A minibinder against the archaeal protein Alba

One phenylalanine stands out at this site on Alba, a DNA/RNA-binding protein from Archaea: it is the only aromatic side chain in a largely helical patch where greasy, polar and positively charged residues meet. The binder is a minibinder of 64 residues.

Target sequence: MTDAKDGVILVGKKNTKSYVLAVITILNQGSTRITLKARGKAISTAVDVAEMVRNKFAKDLKVENIKIATEELSNEDGSTVRVSAMEIVLSK
Starting binder sequence: SDFFSEYTIRLLQQLWNMIKAGEFKRNPEKVRRLVKRILSADGGDDEDEEDFDFERFFRALRSQ

The two are predicted to dock like this:
């Protein structure tokens, strides 16, 4: 069976612990790489999740890459909004 | 930053260790109760539990 081996988690406004739980399932499936993507205020949450996982229970994960960017999102009226974005890659 | 109490962190570590040891297969209800405690800790509420997709979570665990 093919699982999500390079799991991607979109970090948003849910209970922060739910993102930690999602990381746990990805690691349990044998994945060696996890990508956390976040925009705006969720960036702080993504960093918290990454550090919690690395420091408290999956200590063999390394921060492989951190990428920051500005993304443009389209509104329904045709205008755009620019938001900060971050991608954190954790790997064994 | 530590946005979780030490209690919540210990519960997450316990869950991690139980899953690695295969406890989900031996006692899935124990794992379910632990996940509920984690979600309700440190100001979690019934809405957090209702928003969490337990079916998807347990399905992912069973794929092992």
């Amino acid at each position: 069976m093919t699982d999500a081996k390079d799991g991607v988690i979109l970090v948003g406004k849910k209970n922060t612990k739910s993102y930690v739980l999602a990381v746990i399932t990805i690691l349990n499936q044998g994945s060696t790489r996890i990508t956390l993507k976040a925009r705006g205020k969720a960036i702080s949450t993504a960093v918290d999740v990454a550090e919690m996982v690395r420091n408290k229970f999956a200590k063999d994960l390394k921060v492989e890459n951190i990428k920051i960017a500005t993304e443009e999102l389209s509104n329904e009226d045709g205008s755009t909004v620019r938001v900060s974005a971050m991608e954190i890659v954790l790997s064994k | 930053s530590d946005f979780f109490s030490e209690y919540t962190i210990r519960l997450l570590q316990q869950l991690w260790n139980m899953i690695k040891a295969g406890e989900f297969k031996r006692n899935p209800e124990k794992v379910r109760r632990l996940v509920k405690r984690i979600l309700s800790a440190d100001g979690g509420d019934d809405e957090d539990e209702e928003d969490f997709d337990f079916e998807r979570f347990f399905r992912a665990l069973r794929s092992q």

That phenylalanine is target F57. Near it lie the greasy V20, L21, I24 and M52, the lysines K17 and K56, and the polar N15, T25, N28 and Q29. The structures and effects below are all computed; they are likely, but no experiment has verified them. Each step tested one or more swaps on the parent sequence, meaning the best design so far.

1. The first step combined F3H in the N-terminal loop, T8E and W16A in helix 1, and A41D in the loop after helix 2. Together they were predicted to weaken binding greatly, and the parent sequence stayed as it was. W16 had covered target I24, L27 and F57; A16 kept only F57. D41 lost the backbone H-bond to target K17, while E8 gained a salt bridge with that lysine and H3 an H-bond to target D48. The small alanine probably left greasy surface exposed, although the four effects cannot be separated.

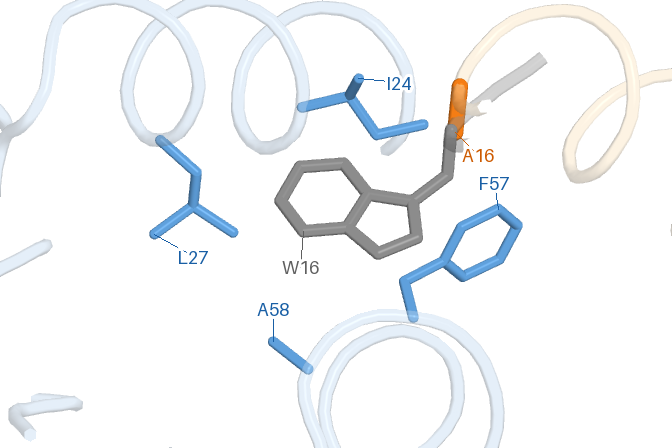
Close-up of W16A near target I24, L27, F57 and A58, with the old side chain in gray, the new one in orange and the target's residues in blue. Dashes in these pictures mark polar contacts in a single prediction; the discussion ignores those that don't recur across predictions.

2. Next came I9E in helix 1 with A41S in the loop. The pair was predicted to leave binding about unchanged, so neither swap was carried forward. I9 had packed against target M52 and K56; E9 still met M52 and formed a salt bridge with K56. S41 kept its backbone H-bond to K17, but the one from I38 disappeared. Charge attraction at K56 may have offset what the greasy side chain had supplied.

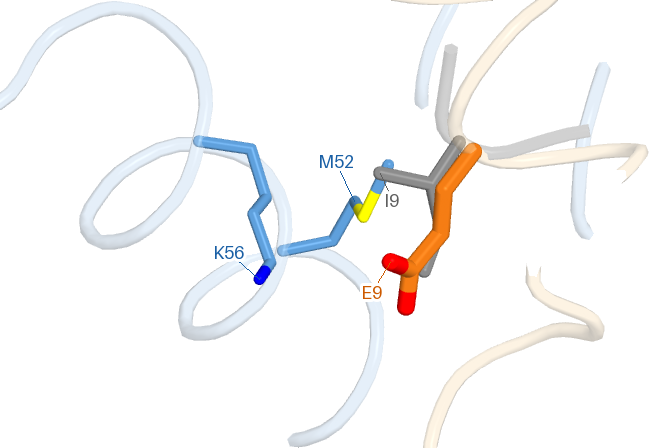
Close-up of I9E beside target M52 and K56.

3. This step paired L15I in helix 1 with L39M in helix 2. The result was a predicted loss, and the parent sequence was kept. L39 had packed on target L21 and made a backbone H-bond to N15; M39 packed on N15 instead and lost that bond. I15 merely grazed L21, much as L15 had. Trading a greasy partner for a polar one is a plausible reason, even though L12 picked up contact with L21.

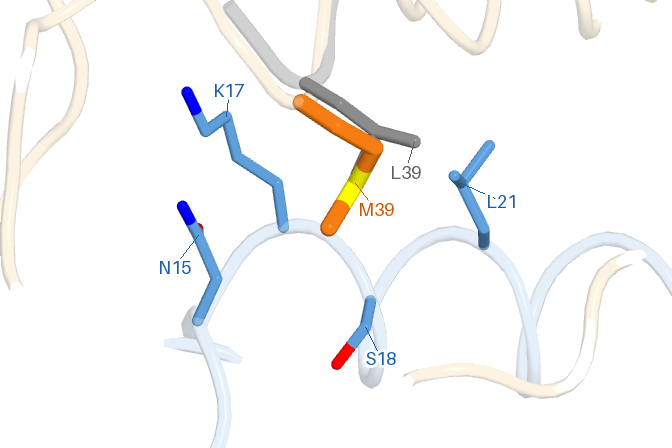
Close-up of L39M near target N15, K17, S18 and L21.

4. F3D and F4L in the N-terminal loop were joined by W16E in helix 1 and A60Q in helix 4. The combination was computed to be unfavorable and was dropped. D3 lost its hold on target T16 and D48, L4 no longer reached V20, and E16 kept F57 but not I24 or L27. Q60 gained H-bonds to T25 and Q29, while D48 of the binder let go of target N15. A charged glutamate probably suits the greasy I24 and L27 poorly.

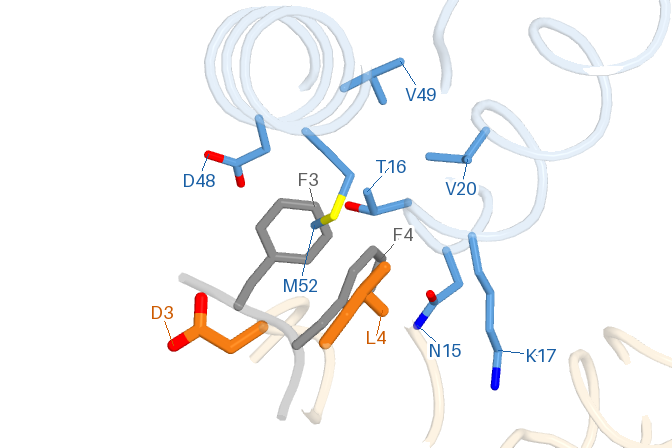
Close-up of F4L and F3D near target N15, T16, K17, V20, D48, V49 and M52.

5. S1Y/F4Y/I9Y/L61S placed three tyrosines near the N-terminus and a serine in helix 4. This set was predicted to destabilize the complex strongly, so the parent sequence stood. The tyrosines did find partners: Y1 H-bonded to target N55, and Y4 to N15 and to the backbone of T16 and K17. But Y4 lost V20, Y9 lost M52, S61 lost its packing on N28, and Q13 lost its H-bond to the backbone of K56. The new polar contacts probably did not repay those losses.

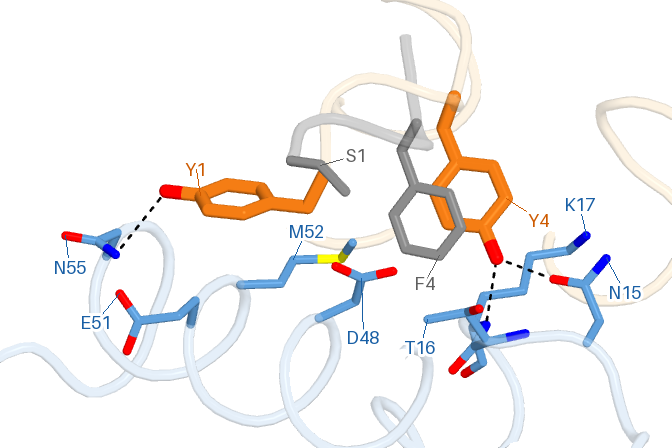
Close-up of F4Y and S1Y near target N15, T16, K17, D48, E51, M52 and N55.

6. Here F3L in the N-terminal loop, V35Y and I38N in helix 2, and F52L in the loop before helix 4 were tried together. A large predicted loss followed, and none was kept. The model could not place this binder reliably on the target, so there are no new contacts to compare. In the parent sequence, F3 packed on target T16 and D48, I38 on K17, and F52 on S18 and L21. Which swap did the damage is unknown.

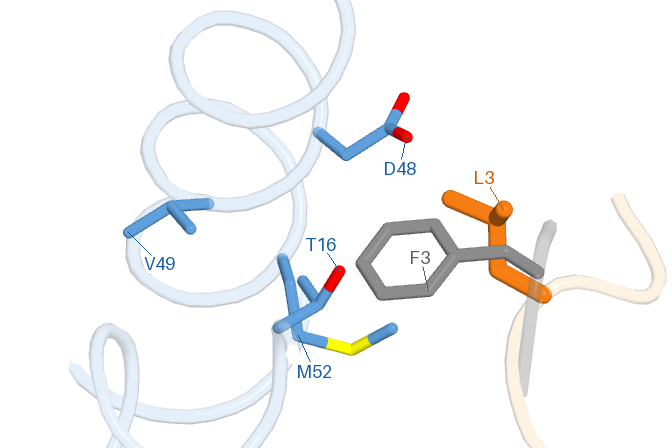
Close-up of F3L near target T16, D48, V49 and M52.

7. L39I in helix 2, D42N in the next loop, A60S in helix 4 and S63N in the C-terminal loop made up this step. The binder was predicted to bind more weakly, and the parent sequence was retained. I39 still packed on target L21, but its backbone H-bond moved from N15 to K17. S60 only grazed T25, N63 lost the H-bond to Q29, and binder D48 lost its own to N15. Q64 gained an H-bond to N28, which was probably too little to balance the rest.

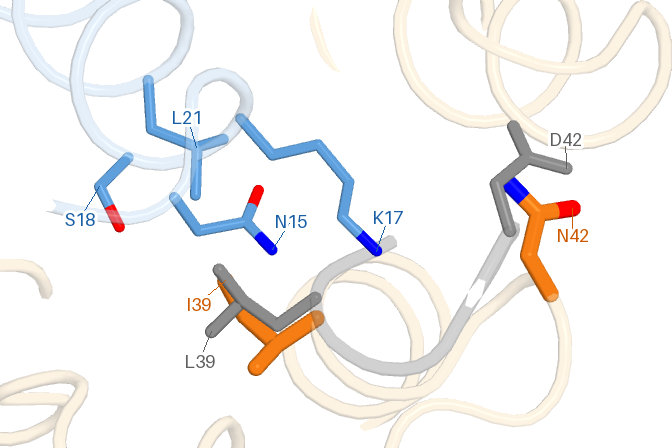
Close-up of L39I and D42N near target N15, K17, S18 and L21.

8. L12F in helix 1 was tested with S63A in the C-terminal loop. The pair was predicted to strengthen binding, and both swaps were carried forward into a new parent sequence. L12 had packed on target V20 and F57; F12 touched those and also K17, L21, I24 and M52. A63 gave up the H-bond to Q29, and L39 its backbone H-bond to N15. The larger aromatic ring probably covered more of the greasy patch, though S63A was not tested alone.

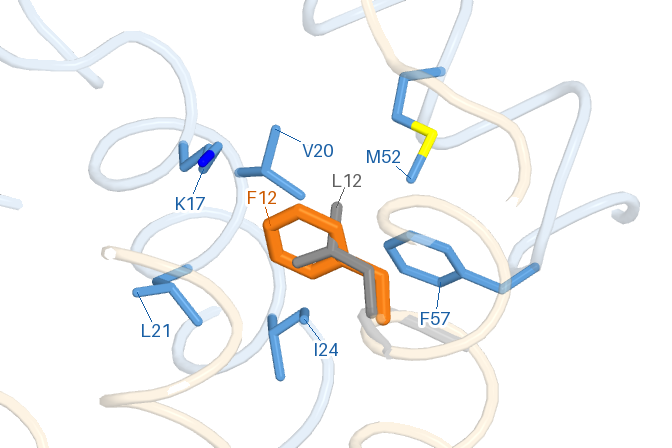
Close-up of L12F among target K17, V20, L21, I24, M52 and F57.

9. On this new parent, F3Q and A41S in loops accompanied I9L and L15Y in helix 1. The four were computed to be unfavorable, and F12 and A63 went on without them. Y15 packed on target L21 and I24 and added an H-bond to T25, L9 matched I9's contacts, and S41 kept its backbone bond. Meanwhile Q3 lost T16, F12 lost I24, W16 lost L27, and Q13 lost its H-bond to the K56 backbone. The bulkier tyrosine may have crowded its neighbors.

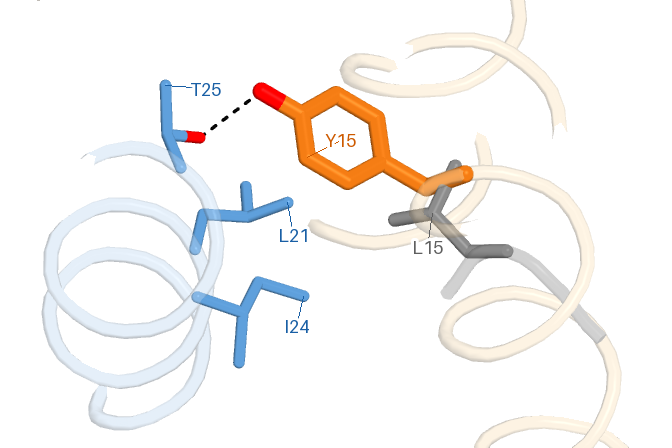
Close-up of L15Y near target L21, I24 and T25.

10. F12V, W16R and I19Y, all in helix 1, were combined with D48Y in helix 3. Binding was predicted to weaken greatly, and the parent sequence was unchanged. No trustworthy placement on the target emerged, so the new contacts are unknown. At stake were the broad greasy contacts of F12 and W16, I19's packing on target N28, and the H-bond from binder D48 to N15. A charged arginine is probably a poor match for I24, L27 and F57, but the swaps cannot be ranked.

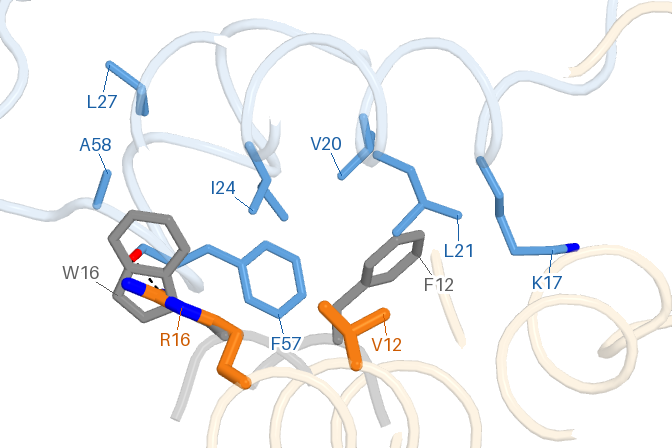
Close-up of F12V and W16R near target K17, V20, L21, I24, L27, F57 and A58.

11. F57Q in the binder's helix 4 was made together with Q64R near the C-terminus. A large predicted loss resulted, and both were left behind. Binder F57 had packed on target L21 and T25; Q57 touched A22 instead. R64 packed on Q29, but A60 lost T25 and F52 lost S18. Polar glutamine was probably a weak substitute for an aromatic ring beside L21.

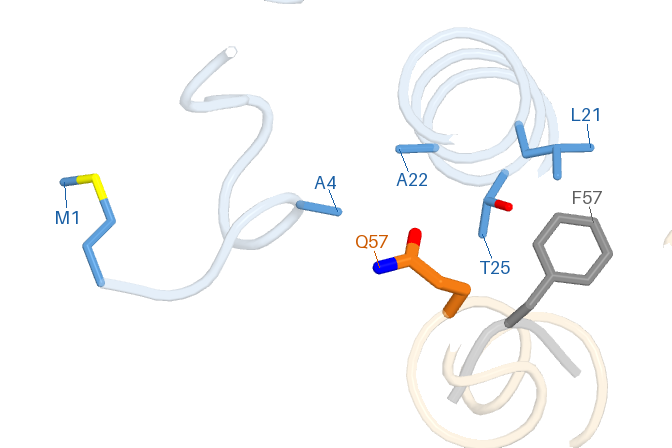
Close-up of F57Q near target M1, A4, L21, A22 and T25.

12. F12M in helix 1, L39W in helix 2, F52S in the loop before helix 4 and Q64V near the C-terminus formed the next set. It was predicted to destabilize the complex severely, and nothing was carried forward. Again the model settled on no dependable binding arrangement. F12, L39 and F52 had all packed on target L21, so three supports of one greasy residue changed at once. The contacts cannot show which mattered most.

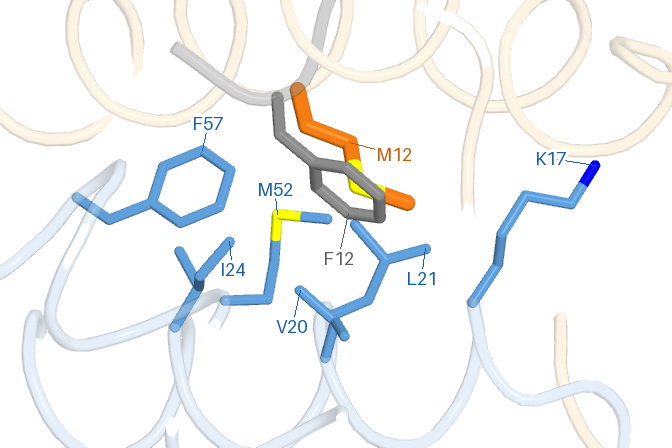
Close-up of F12M near target K17, V20, L21, I24, M52 and F57.

13. A60V and L61E changed two neighboring positions in helix 4. The pair was predicted to bind more weakly, leaving the parent sequence in place. A60 had packed on target T25 and made a backbone H-bond to Q29; V60 only brushed Q29. L61 had packed on T25 and N28, with a backbone H-bond to N28, whereas E61 touched nothing steadily. W16 gained an H-bond to the backbone of target F57, without rescuing the result. Charged glutamate was probably a poor stand-in for greasy leucine.

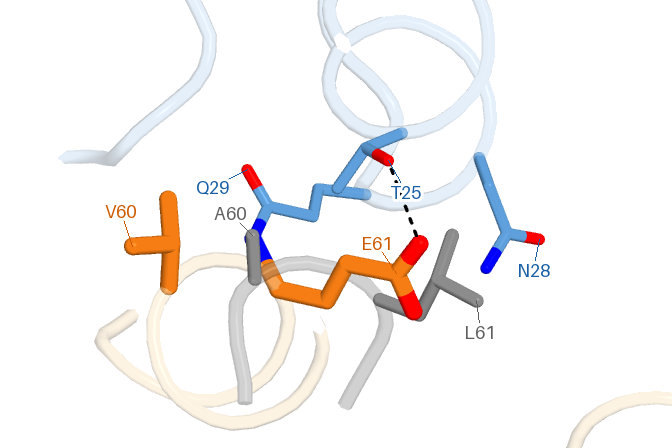
Close-up of L61E and A60V near target T25, N28 and Q29, with the old binder laid onto the new pose.

14. D2A in the N-terminal loop, Q13H and W16M in helix 1, and K25R in the following loop were introduced together. This brought a predicted gain, and all four joined the parent sequence. H13 kept the side-chain H-bond to the backbone of target K56 and added packing on F57. M16 held I24 and F57 but gave up L27, while F4 and I9 newly reached F57. The slimmer methionine may have made room for them. Positions 2 and 25 touched nothing before or after, so their contribution is unclear.

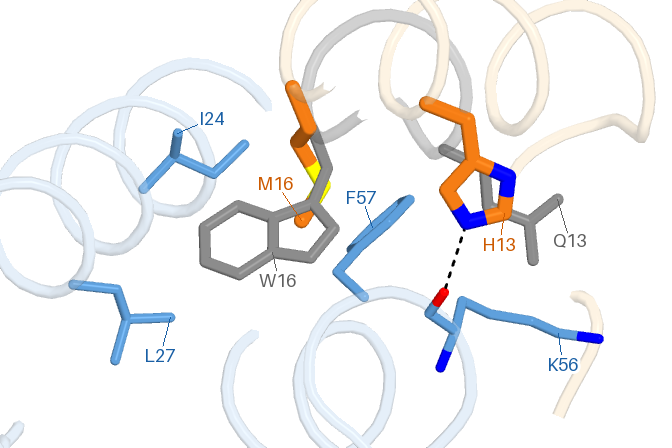
Close-up of W16M and Q13H near target I24, L27, K56 and F57.

15. F4A in the N-terminal loop, M16N in helix 1, and A60I and L61A in helix 4 were tried next. The set was predicted to weaken binding greatly and was rejected. A4 kept only target M52, losing T16, K17, V20 and F57. N16 gained an H-bond to N28 but lost F57, and A61 lost N28. I60 kept both of A60's contacts. Alanine is probably too small to do the work of F4, though the other swaps may share the blame.

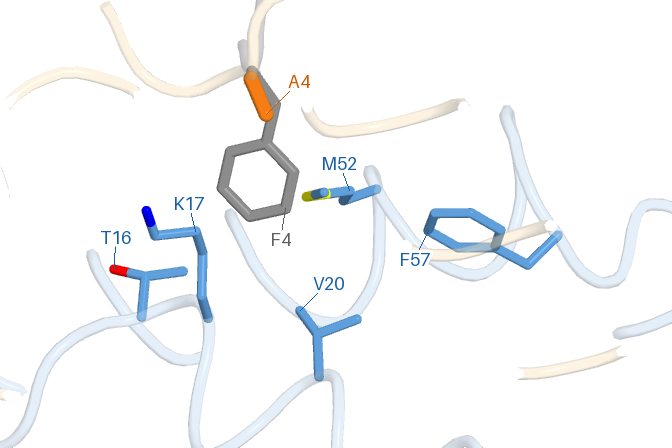
Close-up of F4A near target T16, K17, V20, M52 and F57.

16. S1Q at the N-terminus, M16L in helix 1, and A60K and L61F in helix 4 came as one set. It was computed to be highly unfavorable, so the parent sequence persisted. L16 and K60 kept the listed contacts of the residues they replaced, and Q1 merely grazed target D48. F61 held T25 but lost N28, F4 lost target F57, and binder F57 lost T25. These changes explain only part of so large a drop.

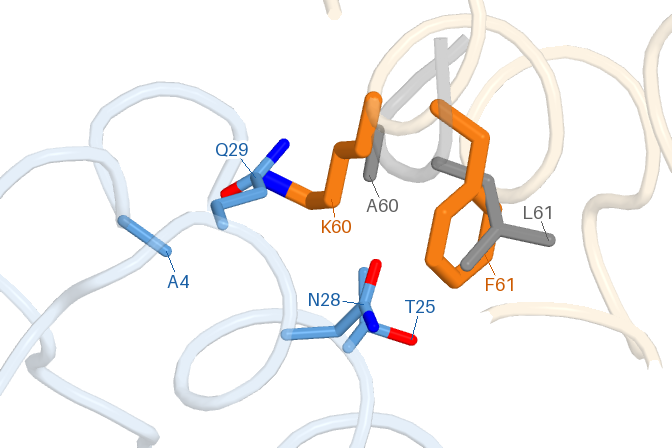
Close-up of A60K and L61F near target A4, T25, N28 and Q29.

17. M16L in helix 1 returned, now with V35D in helix 2, A41L in the loop and D51A in helix 3. A large predicted loss followed, and the parent sequence was kept. The binder could not be positioned with any assurance, so its contacts give no explanation. Before the swaps, M16 packed on target I24 and F57, A41 made a backbone H-bond to K17, V35 grazed L21, and D51 made no steady contact.

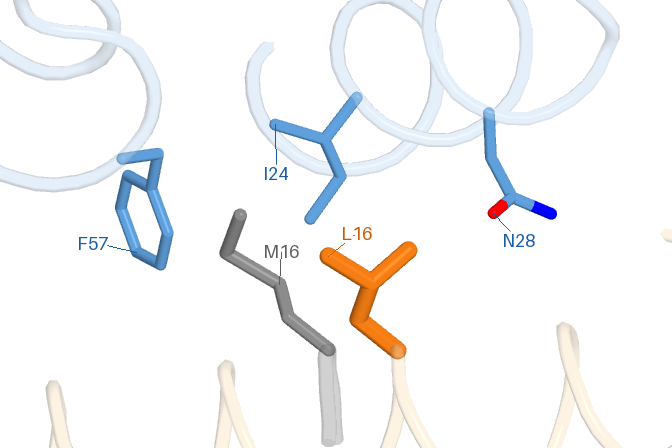
Close-up of M16L near target I24, N28 and F57.

18. I9E was tried again, this time with I19L, also in helix 1. The two were predicted to bind more weakly, and neither was adopted. E9 formed a salt bridge with target K56 but lost M52 and F57, which I9 had been touching in this parent. L19 kept N28, while L61 lost it. The salt bridge probably did not make up for the greasy contacts given up.

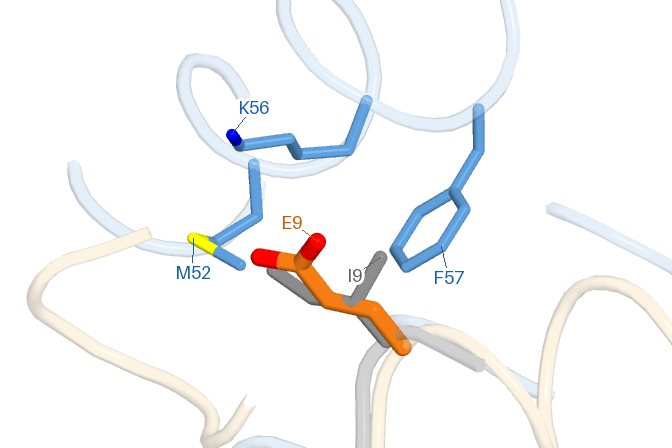
Close-up of I9E near target M52, K56 and F57.

The best design is therefore the parent sequence left by step 14, which carries D2A, L12F, Q13H, W16M, K25R and S63A. Compared with the starting binder, it shows a large predicted gain.

Final binder sequence: SAFFSEYTIRLFHQLMNMIKAGEFRRNPEKVRRLVKRILSADGGDDEDEEDFDFERFFRALRAQ

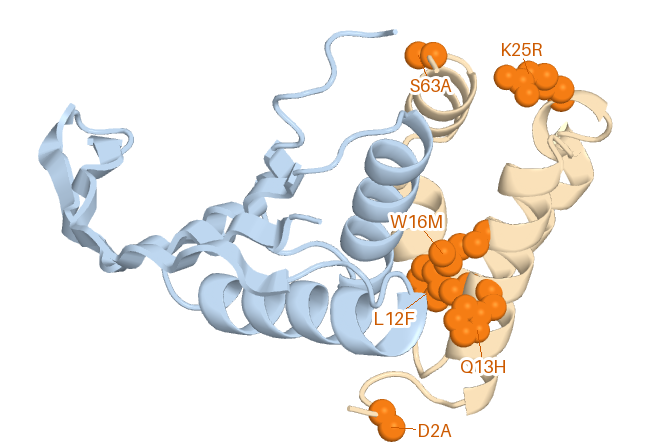
The whole final complex, with the target in pale blue, the binder in pale orange and the side chains that differ from the start as orange spheres.

What this target wants, according to the predictions, is a greasy core with a few well-placed polar contacts around it. Binder position 12 favors phenylalanine, which spreads over V20, L21, I24 and F57; valine and methionine appeared only in losing sets. Position 16 favors methionine against I24 and F57. Alanine, glutamate, arginine, asparagine and leucine there all came in losing sets, so none is condemned alone. F4 is best kept aromatic and nonpolar, since leucine, tyrosine and alanine each accompanied a loss. L39, F52 and F57 of the binder support the same greasy surface around L21, and no replacement tried at them came with a gain.

At the edges, position 13 needs a side chain that can H-bond to the backbone of K56, as glutamine and histidine both did. Binder D48 suits N15, and a small residue at position 41 lets the backbone bond to K17 form, with serine keeping it as well as alanine. In helix 4, A60 and L61 serve T25, N28 and Q29, and changing both together was unfavorable.

The predictions advise against buying a salt bridge with greasy contact: glutamate at position 9 was neutral in one pairing and unfavorable in another. They also advise against removing large nonpolar side chains from the center, and against judging any swap by its new H-bonds alone. Because most swaps were tested in groups, these are preferences to test one at a time, not settled rules.